# Nanobody design against acyl carrier protein

The target is acyl carrier protein from Gammaproteobacteria: MSTVNVSQILEAIENANLVADVTALDLDKPLRDQGIDSLDFSGVLFNVEEAFGIEIPDDDIDGIQTINQIVTYVNAKV

The starting nanobody, numbered sequentially like the target, is: EVQLVESGGGVVQPGGSLRLSCVASRIIFETGLFAWYRQTPGNQRDWLATIDPGGSASYADSVKGRFTVSRDNAKNTVYLQMNSLRPEDTALYYCRDTLTGYWGQGTLVTVSS

Folding the sequences together gives this model.
Amino acid sequence: MSTVNVSQILEAIENANLVADVTALDLDKPLRDQGIDSLDFSGVLFNVEEAFGIEIPDDDIDGIQTINQIVTYVNAKV
Amino acid sequence: EVQLVESGGGVVQPGGSLRLSCVASRIIFETGLFAWYRQTPGNQRDWLATIDPGGSASYADSVKGRFTVSRDNAKNTVYLQMNSLRPEDTALYYCRDTLTGYWGQGTLVTVSS
């Protein structure tokens, strides 16, 4: 049994090189409202998929908008 | 089996309000990540809002300030309060349990003068 925490998600986002400072992100605010456009957001989710060995179907992508939502989603899939 | 049942759709004049409900049949509702979508004929489903287990909500820009998503864990229900409705809000509205991938059947909202 493994639990994915916020720090691991932030590390995956940082590794995407799409965000200048992951420590400045609000965990409950949509990333698109924090300067991350839709293309960059897709890149963030792609790096999360790769980092945790999961697949995020296209139908789920738009509905996952915040760091805490990503944490919730990843923990349900690993 | 997880089932989602939307209700509350109807015909409403521009500027009006409706509240949609989505009842989920699952043992542990409070861990769910629920989202609302809408679809017009010939188009893909558009994401509108997501509510996480903690009650935090996210909205698409097109509905921010007009729509509010909420949840009532005691009733296994997710709500979408729609205010200041416009003709372009006319669509089939779906809820989704994002963690299981299940969709509801949809409830039709028609906004016409």

All structures and binding effects here are predicted by computation, not measured.

## The CDR loops around the target's Gln69 and Tyr73

Q: Do phenylalanine in place of Leu33, alanine in place of Thr50 and phenylalanine in place of Leu99 hurt the nanobody's binding?

A: Yes, predicted binding falls sharply. Originally, Leu33 touches the target's Gln69, Thr50 hydrogen-bonds to its Gly63 backbone, and Leu99 rests against its Tyr73 and Ala76. The variant has no reliable placement, so no single mutation can be blamed.

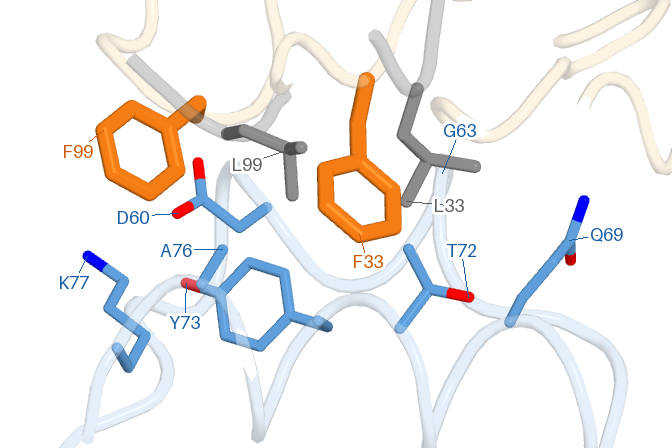
Phenylalanines in place of Leu33 and Leu99 near Gln69, Tyr73 and Ala76, with old side chains gray, new ones orange and target residues blue. Each close-up shows one of several predicted models, with close polar atoms joined by dashes; a bond that most other predictions lack is treated as absent in the text.

Q: How do threonine in place of Pro53, alanine in place of Ser56 and leucine in place of Ser58 alter recognition?

A: Predicted recognition worsens greatly, with no dependable complex. The original CDR2 residues touch the target's Thr72, Asp28 and Gln65, respectively. Leucine also cannot make Ser58's hydrogen bond to Gln69, one possible cost.

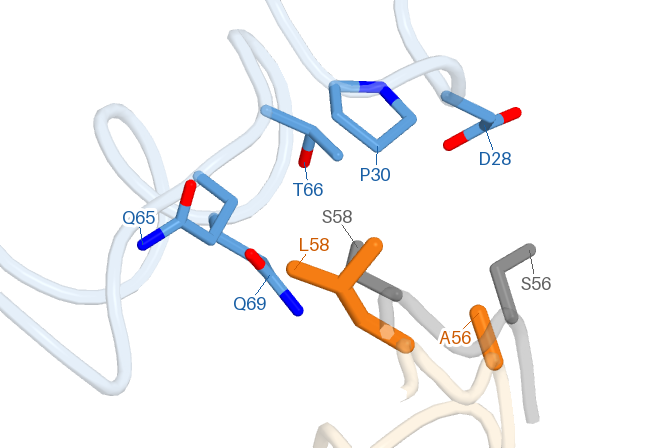
Leucine in place of Ser58 and alanine in place of Ser56, near the target's Asp28, Gln65 and Gln69.

Q: Should I prioritize valine in place of Leu99?

A: There is no particular reason to, as predicted binding barely changes. This shorter CDR3 side chain loses the target's Tyr73 but still meets Ala76, and the backbone hydrogen bond to Lys77 survives. Reaching Tyr73 from here seems dispensable. Leucine stays.

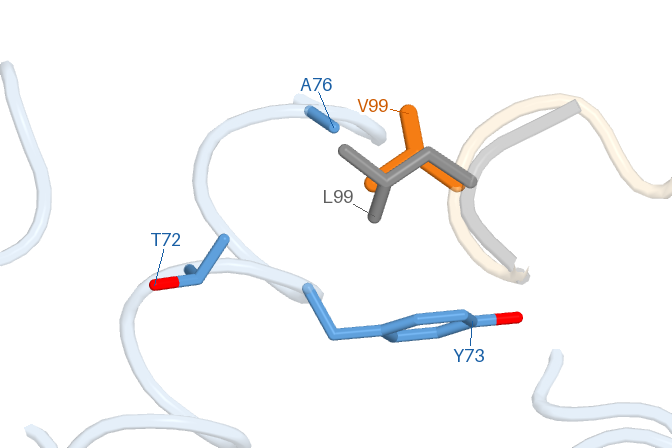
Valine in place of Leu99, beside the target's Thr72, Tyr73 and Ala76.

Q: If the binder carried isoleucine in place of Leu33, glutamine in place of Arg96 and tyrosine in place of Leu99, would binding strengthen?

A: No, it is predicted to weaken greatly, and the variant cannot be placed with confidence. Arg96 in CDR3 forms a salt bridge with the target's Asp60 and a hydrogen bond to its Asp59 backbone. Neutral glutamine cannot supply the charge, though the other mutations may also contribute.

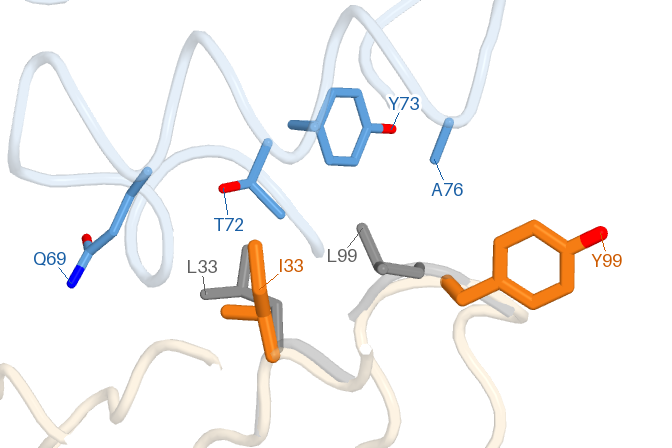
Tyrosine in place of Leu99 and isoleucine in place of Leu33, overlaid on the earlier pose near the target's Gln69 and Tyr73.

Q: Do lysine in place of Leu33, lysine in place of Ser56, tyrosine in place of Thr98 and phenylalanine in place of Leu99 hurt binding?

A: Yes, badly, according to the prediction, which yields no trustworthy arrangement. Thr98 lies against the target's Asp60 and Tyr73, and neighbouring aromatic rings at 98 and 99 may crowd that surface. The lysines could also be responsible.

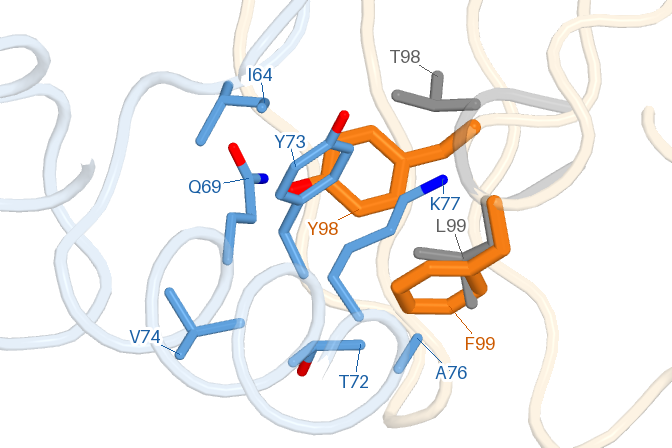
Tyrosine in place of Thr98 and phenylalanine in place of Leu99, overlaid on the earlier pose near the target's Tyr73 and Ala76.

Q: How do alanine in place of Thr50, leucine in place of Ser56, leucine in place of Ser58 and alanine in place of Leu99 alter recognition?

A: Predicted recognition is much poorer, with no settled binding mode. The mutations remove the hydroxyls that bond to the target's Gly63 and Gln69 and shorten the side chain facing Ala76. These losses may add up.

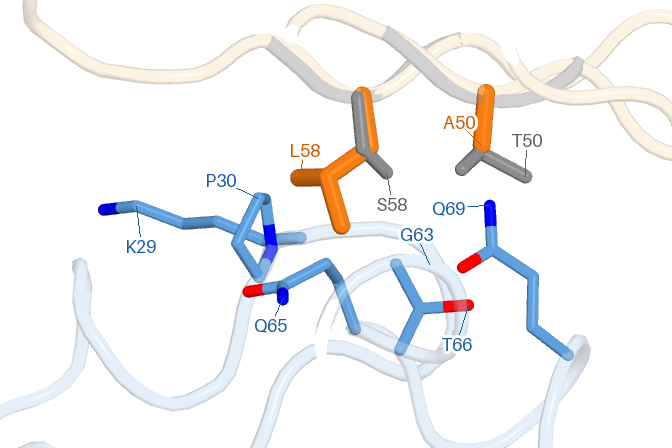
Leucine in place of Ser58 and alanine in place of Thr50, overlaid on the earlier pose near the target's Gly63, Gln65 and Gln69.

## CDR3 and the target's Asp60 and Gly63

Q: Should I prioritize leucine in place of Thr98?

A: Yes, predicted binding rises, and this becomes the best design so far. Position 98 trades the target's Asp60 and Tyr73 for Gly63, whose lack of a side chain may let a longer nonpolar group lie close. The binder's framework Asp61 also gains a salt bridge with the target's Arg32.

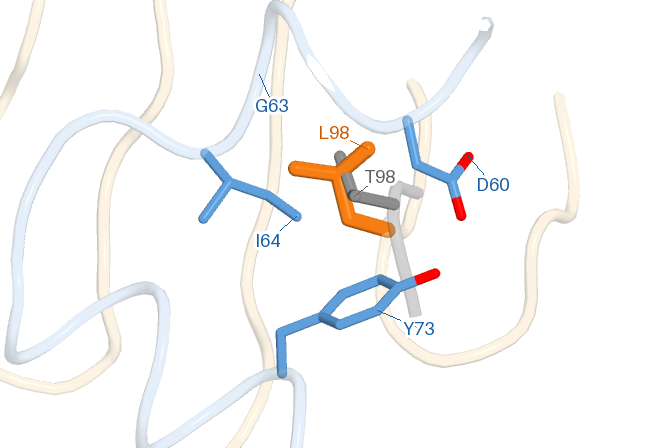
Leucine in place of Thr98, among the target's Asp60, Gly63 and Tyr73.

Q: If this design carried valine in place of Ser56, alanine in place of Ser58, leucine in place of Arg96 and tyrosine in place of Leu99, would binding strengthen?

A: No, a steep drop is predicted, without a credible complex. As in round 4, Arg96's salt bridge to the target's Asp60 is impossible, but both rounds also put tyrosine at 99, so the causes cannot be separated.

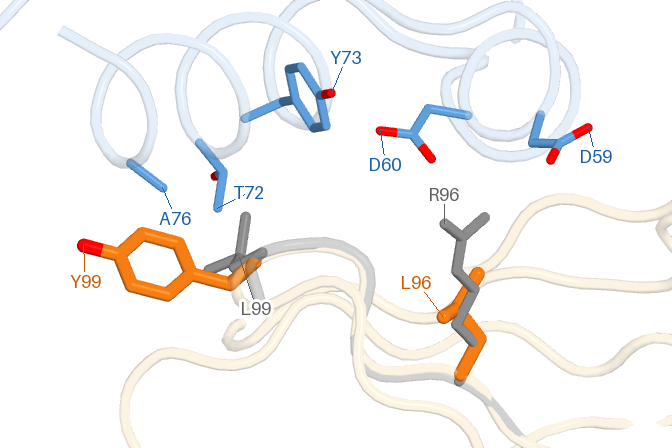
Tyrosine in place of Leu99 and leucine in place of Arg96, overlaid on the earlier pose near the target's Asp59, Asp60 and Tyr73.

Q: Do tyrosine in place of Ser56, phenylalanine in place of Tyr59 and threonine in place of Leu98 hurt binding?

A: Yes, predicted binding falls. Tyr56 leans on the target's Asp28 and Phe59 keeps a backbone hydrogen bond to Arg32, but Ser58 loses Gln65. Thr98 swings back from Gly63 to Asp60 and Tyr73. Undoing round 7 plausibly explains part of the decline.

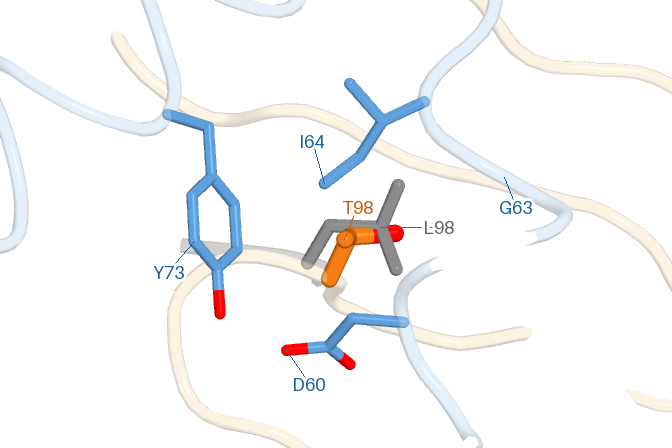
Threonine in place of Leu98, among the target's Asp60, Gly63 and Tyr73.

## CDR2 and the target's Asp28, Pro30 and Gln69

Q: How does alanine in place of Asp52 alter recognition?

A: Predicted recognition worsens sharply. Asp52 sits near the target's similarly charged Asp28, while alanine only grazes Gln69. Removing a repulsion would ordinarily help, so the contacts do not explain this result.

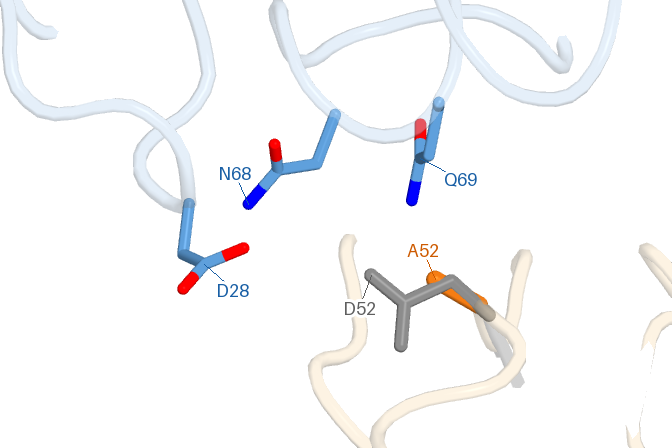
Alanine in place of Asp52, near the target's Asp28 and Gln69.

Q: Should I prioritize asparagine in place of Asp52, tyrosine in place of Ser58 and glutamine in place of Arg96?

A: No, predicted binding falls a long way, and the binder finds no convincing position. Asp52's charge and Arg96's bridge to the target's Asp60 both go, while a bulky ring replaces the serine beside Gln65. Any of these might matter.

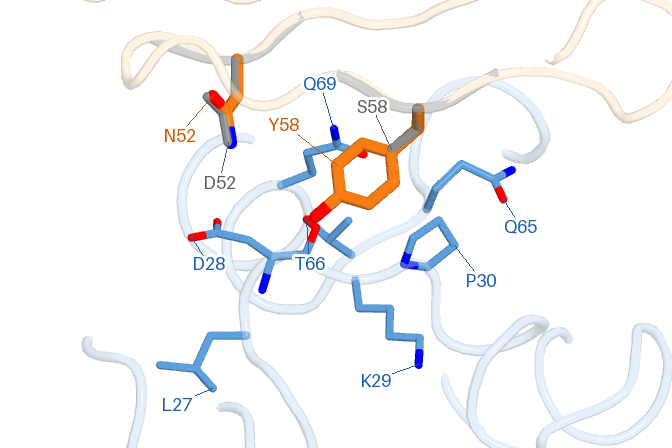
Tyrosine in place of Ser58 and asparagine in place of Asp52, overlaid on the earlier pose near the target's Asp28, Pro30 and Gln69.

Q: If the binder carried leucine in place of Ser56, valine in place of Ser58 and methionine in place of Leu98, would binding strengthen?

A: Yes, it is predicted to, and all three mutations are kept. Leu56 rests on the target's Asp28, which serine only brushed. Val58 gives up the Gln69 hydrogen bond but adds Pro30 to its Gln65 contact, and flexible Met98 spans Asp60 and Gly63. Broader nonpolar contact probably helps, though the credit belongs to the set.

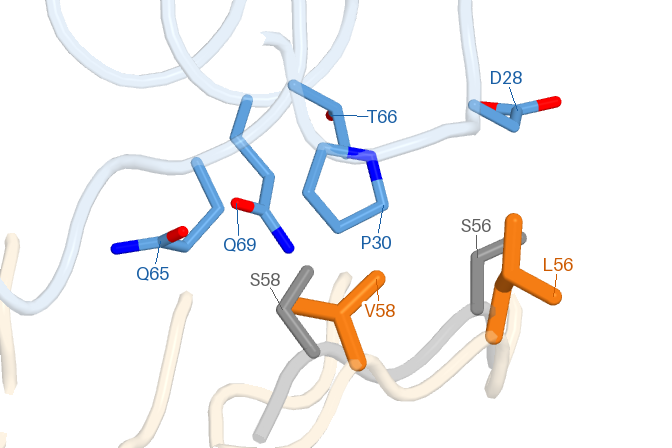
Valine in place of Ser58 and leucine in place of Ser56, near the target's Asp28, Pro30 and Gln65.

Q: Do glutamate in place of Thr31, methionine in place of Leu33, isoleucine in place of Val58 and leucine in place of Tyr59 hurt binding?

A: No, together they help predicted binding and give the best design so far. Met33 in CDR1 extends its contact from the target's Gln69 to Thr72, and Ile58 additionally reaches Thr66, suggesting a fuller fit. Leu59's backbone bonds to Arg32, and the binder's Asp52 now touches and hydrogen-bonds to Gln69. Glu31 has no lasting contact, where threonine grazed Thr72.

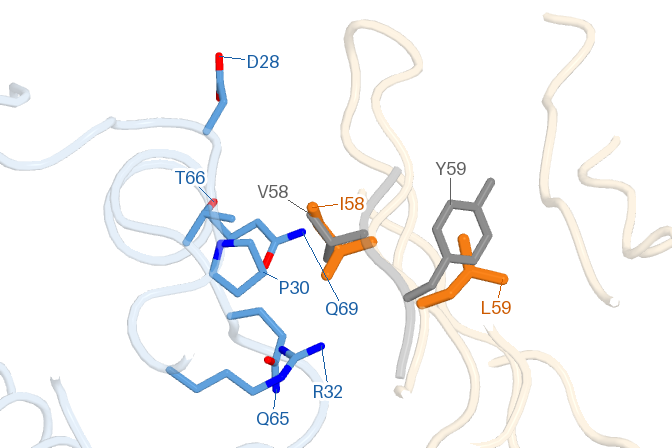
Isoleucine in place of Val58 and leucine in place of Tyr59, near the target's Pro30, Arg32 and Thr66.

## The CDR2 and CDR3 face from the target's Asp59 to Lys77

Q: How does isoleucine in place of Thr50 alter recognition?

A: Predicted recognition is about the same, so threonine stays. Isoleucine exchanges the hydrogen bond to the target's Gly63 for contact with Gln69. The binder's Met33 gains Tyr73, and its Tyr37 and Trp103 settle against Asp59, but Asp52 loses Gln69 and Ile58 loses Thr66. The changes appear to cancel.

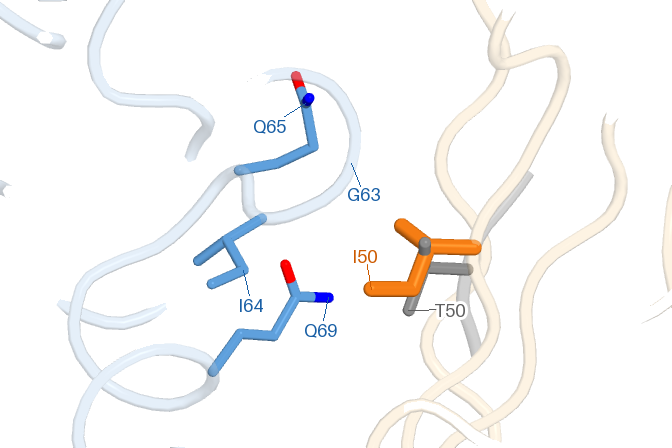
Isoleucine in place of Thr50, near the target's Gly63 and Gln69.

Q: Should I prioritize valine in place of Asp52, isoleucine in place of Leu59 and tyrosine in place of Arg96?

A: No, predicted binding is far weaker, with no reliable docking. Valine cannot reproduce Asp52's hydrogen bond to the target's Gln69, nor tyrosine Arg96's salt bridge to Asp60. Both are plausible causes.

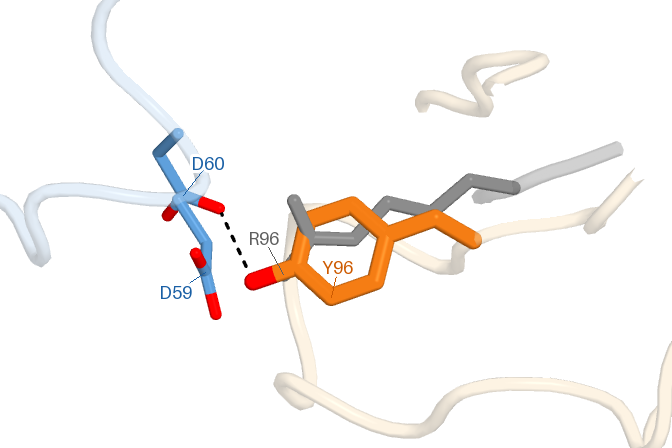
Tyrosine in place of Arg96, beside the target's Asp59 and Asp60.

Q: If the binder carried valine in place of Leu56, alanine in place of Ile58 and alanine in place of Leu99, would binding strengthen?

A: No, it is predicted to weaken greatly. Val56 still touches the target's Asp28, but Ala58 loses Pro30 and Thr66, and Ala99 loses Thr72 and Ala76, keeping only its backbone bond to Lys77. The binder's Met33 gains Tyr73, while Asp52 loses Gln69. The smaller side chains probably leave too much surface uncovered.

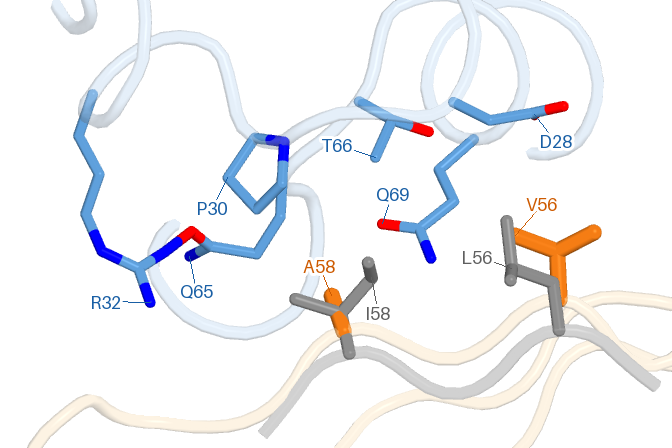
Alanine in place of Ile58 and valine in place of Leu56, near the target's Asp28, Pro30 and Thr66.

## The whole interface

The best design comes from round 13 and carries Glu31, Met33, Leu56, Ile58, Leu59 and Met98: EVQLVESGGGVVQPGGSLRLSCVASRIIFEEGMFAWYRQTPGNQRDWLATIDPGGLAILADSVKGRFTVSRDNAKNTVYLQMNSLRPEDTALYYCRDMLTGYWGQGTLVTVSS

Its predicted binding is far better than the starting nanobody's, with moderate confidence in the modelled interface.

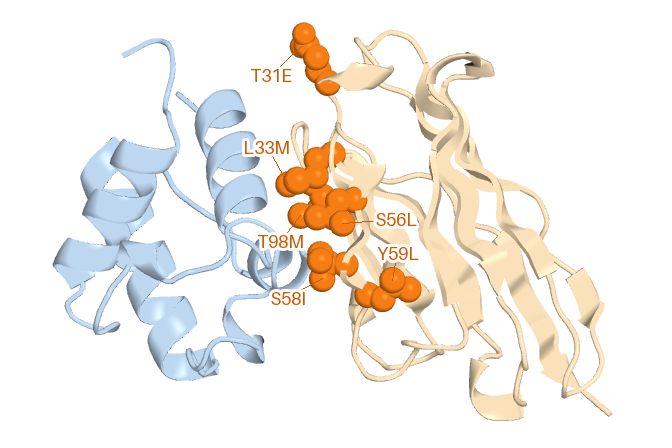
The final complex, with the target pale blue, the binder pale orange and side chains that differ from the start as orange spheres.

The predictions favor medium-sized nonpolar side chains on the binder: leucine or methionine at 98 over the target's Gly63, and leucine or valine at 99 against Ala76. With support only from combined mutations, they also favor Met33 by Gln69 and Thr72, Leu56 by Asp28, and valine or isoleucine at 58 by Pro30 and Gln65. The unmutated framework contributes Trp47 against the target's Asp62, Gly63 and Gln65, Tyr37 bonded to Asp59, and Asp61 paired with Arg32.

They favor keeping the binder's Asp52 despite its like-charged neighbour, and Arg96 opposite the target's Asp60, although Arg96 is never mutated alone. Position 50 accepts threonine or isoleucine. They argue against alanine at 52 and, less certainly, against aromatic rings at 99 or shrinking 58 and 99 to alanine.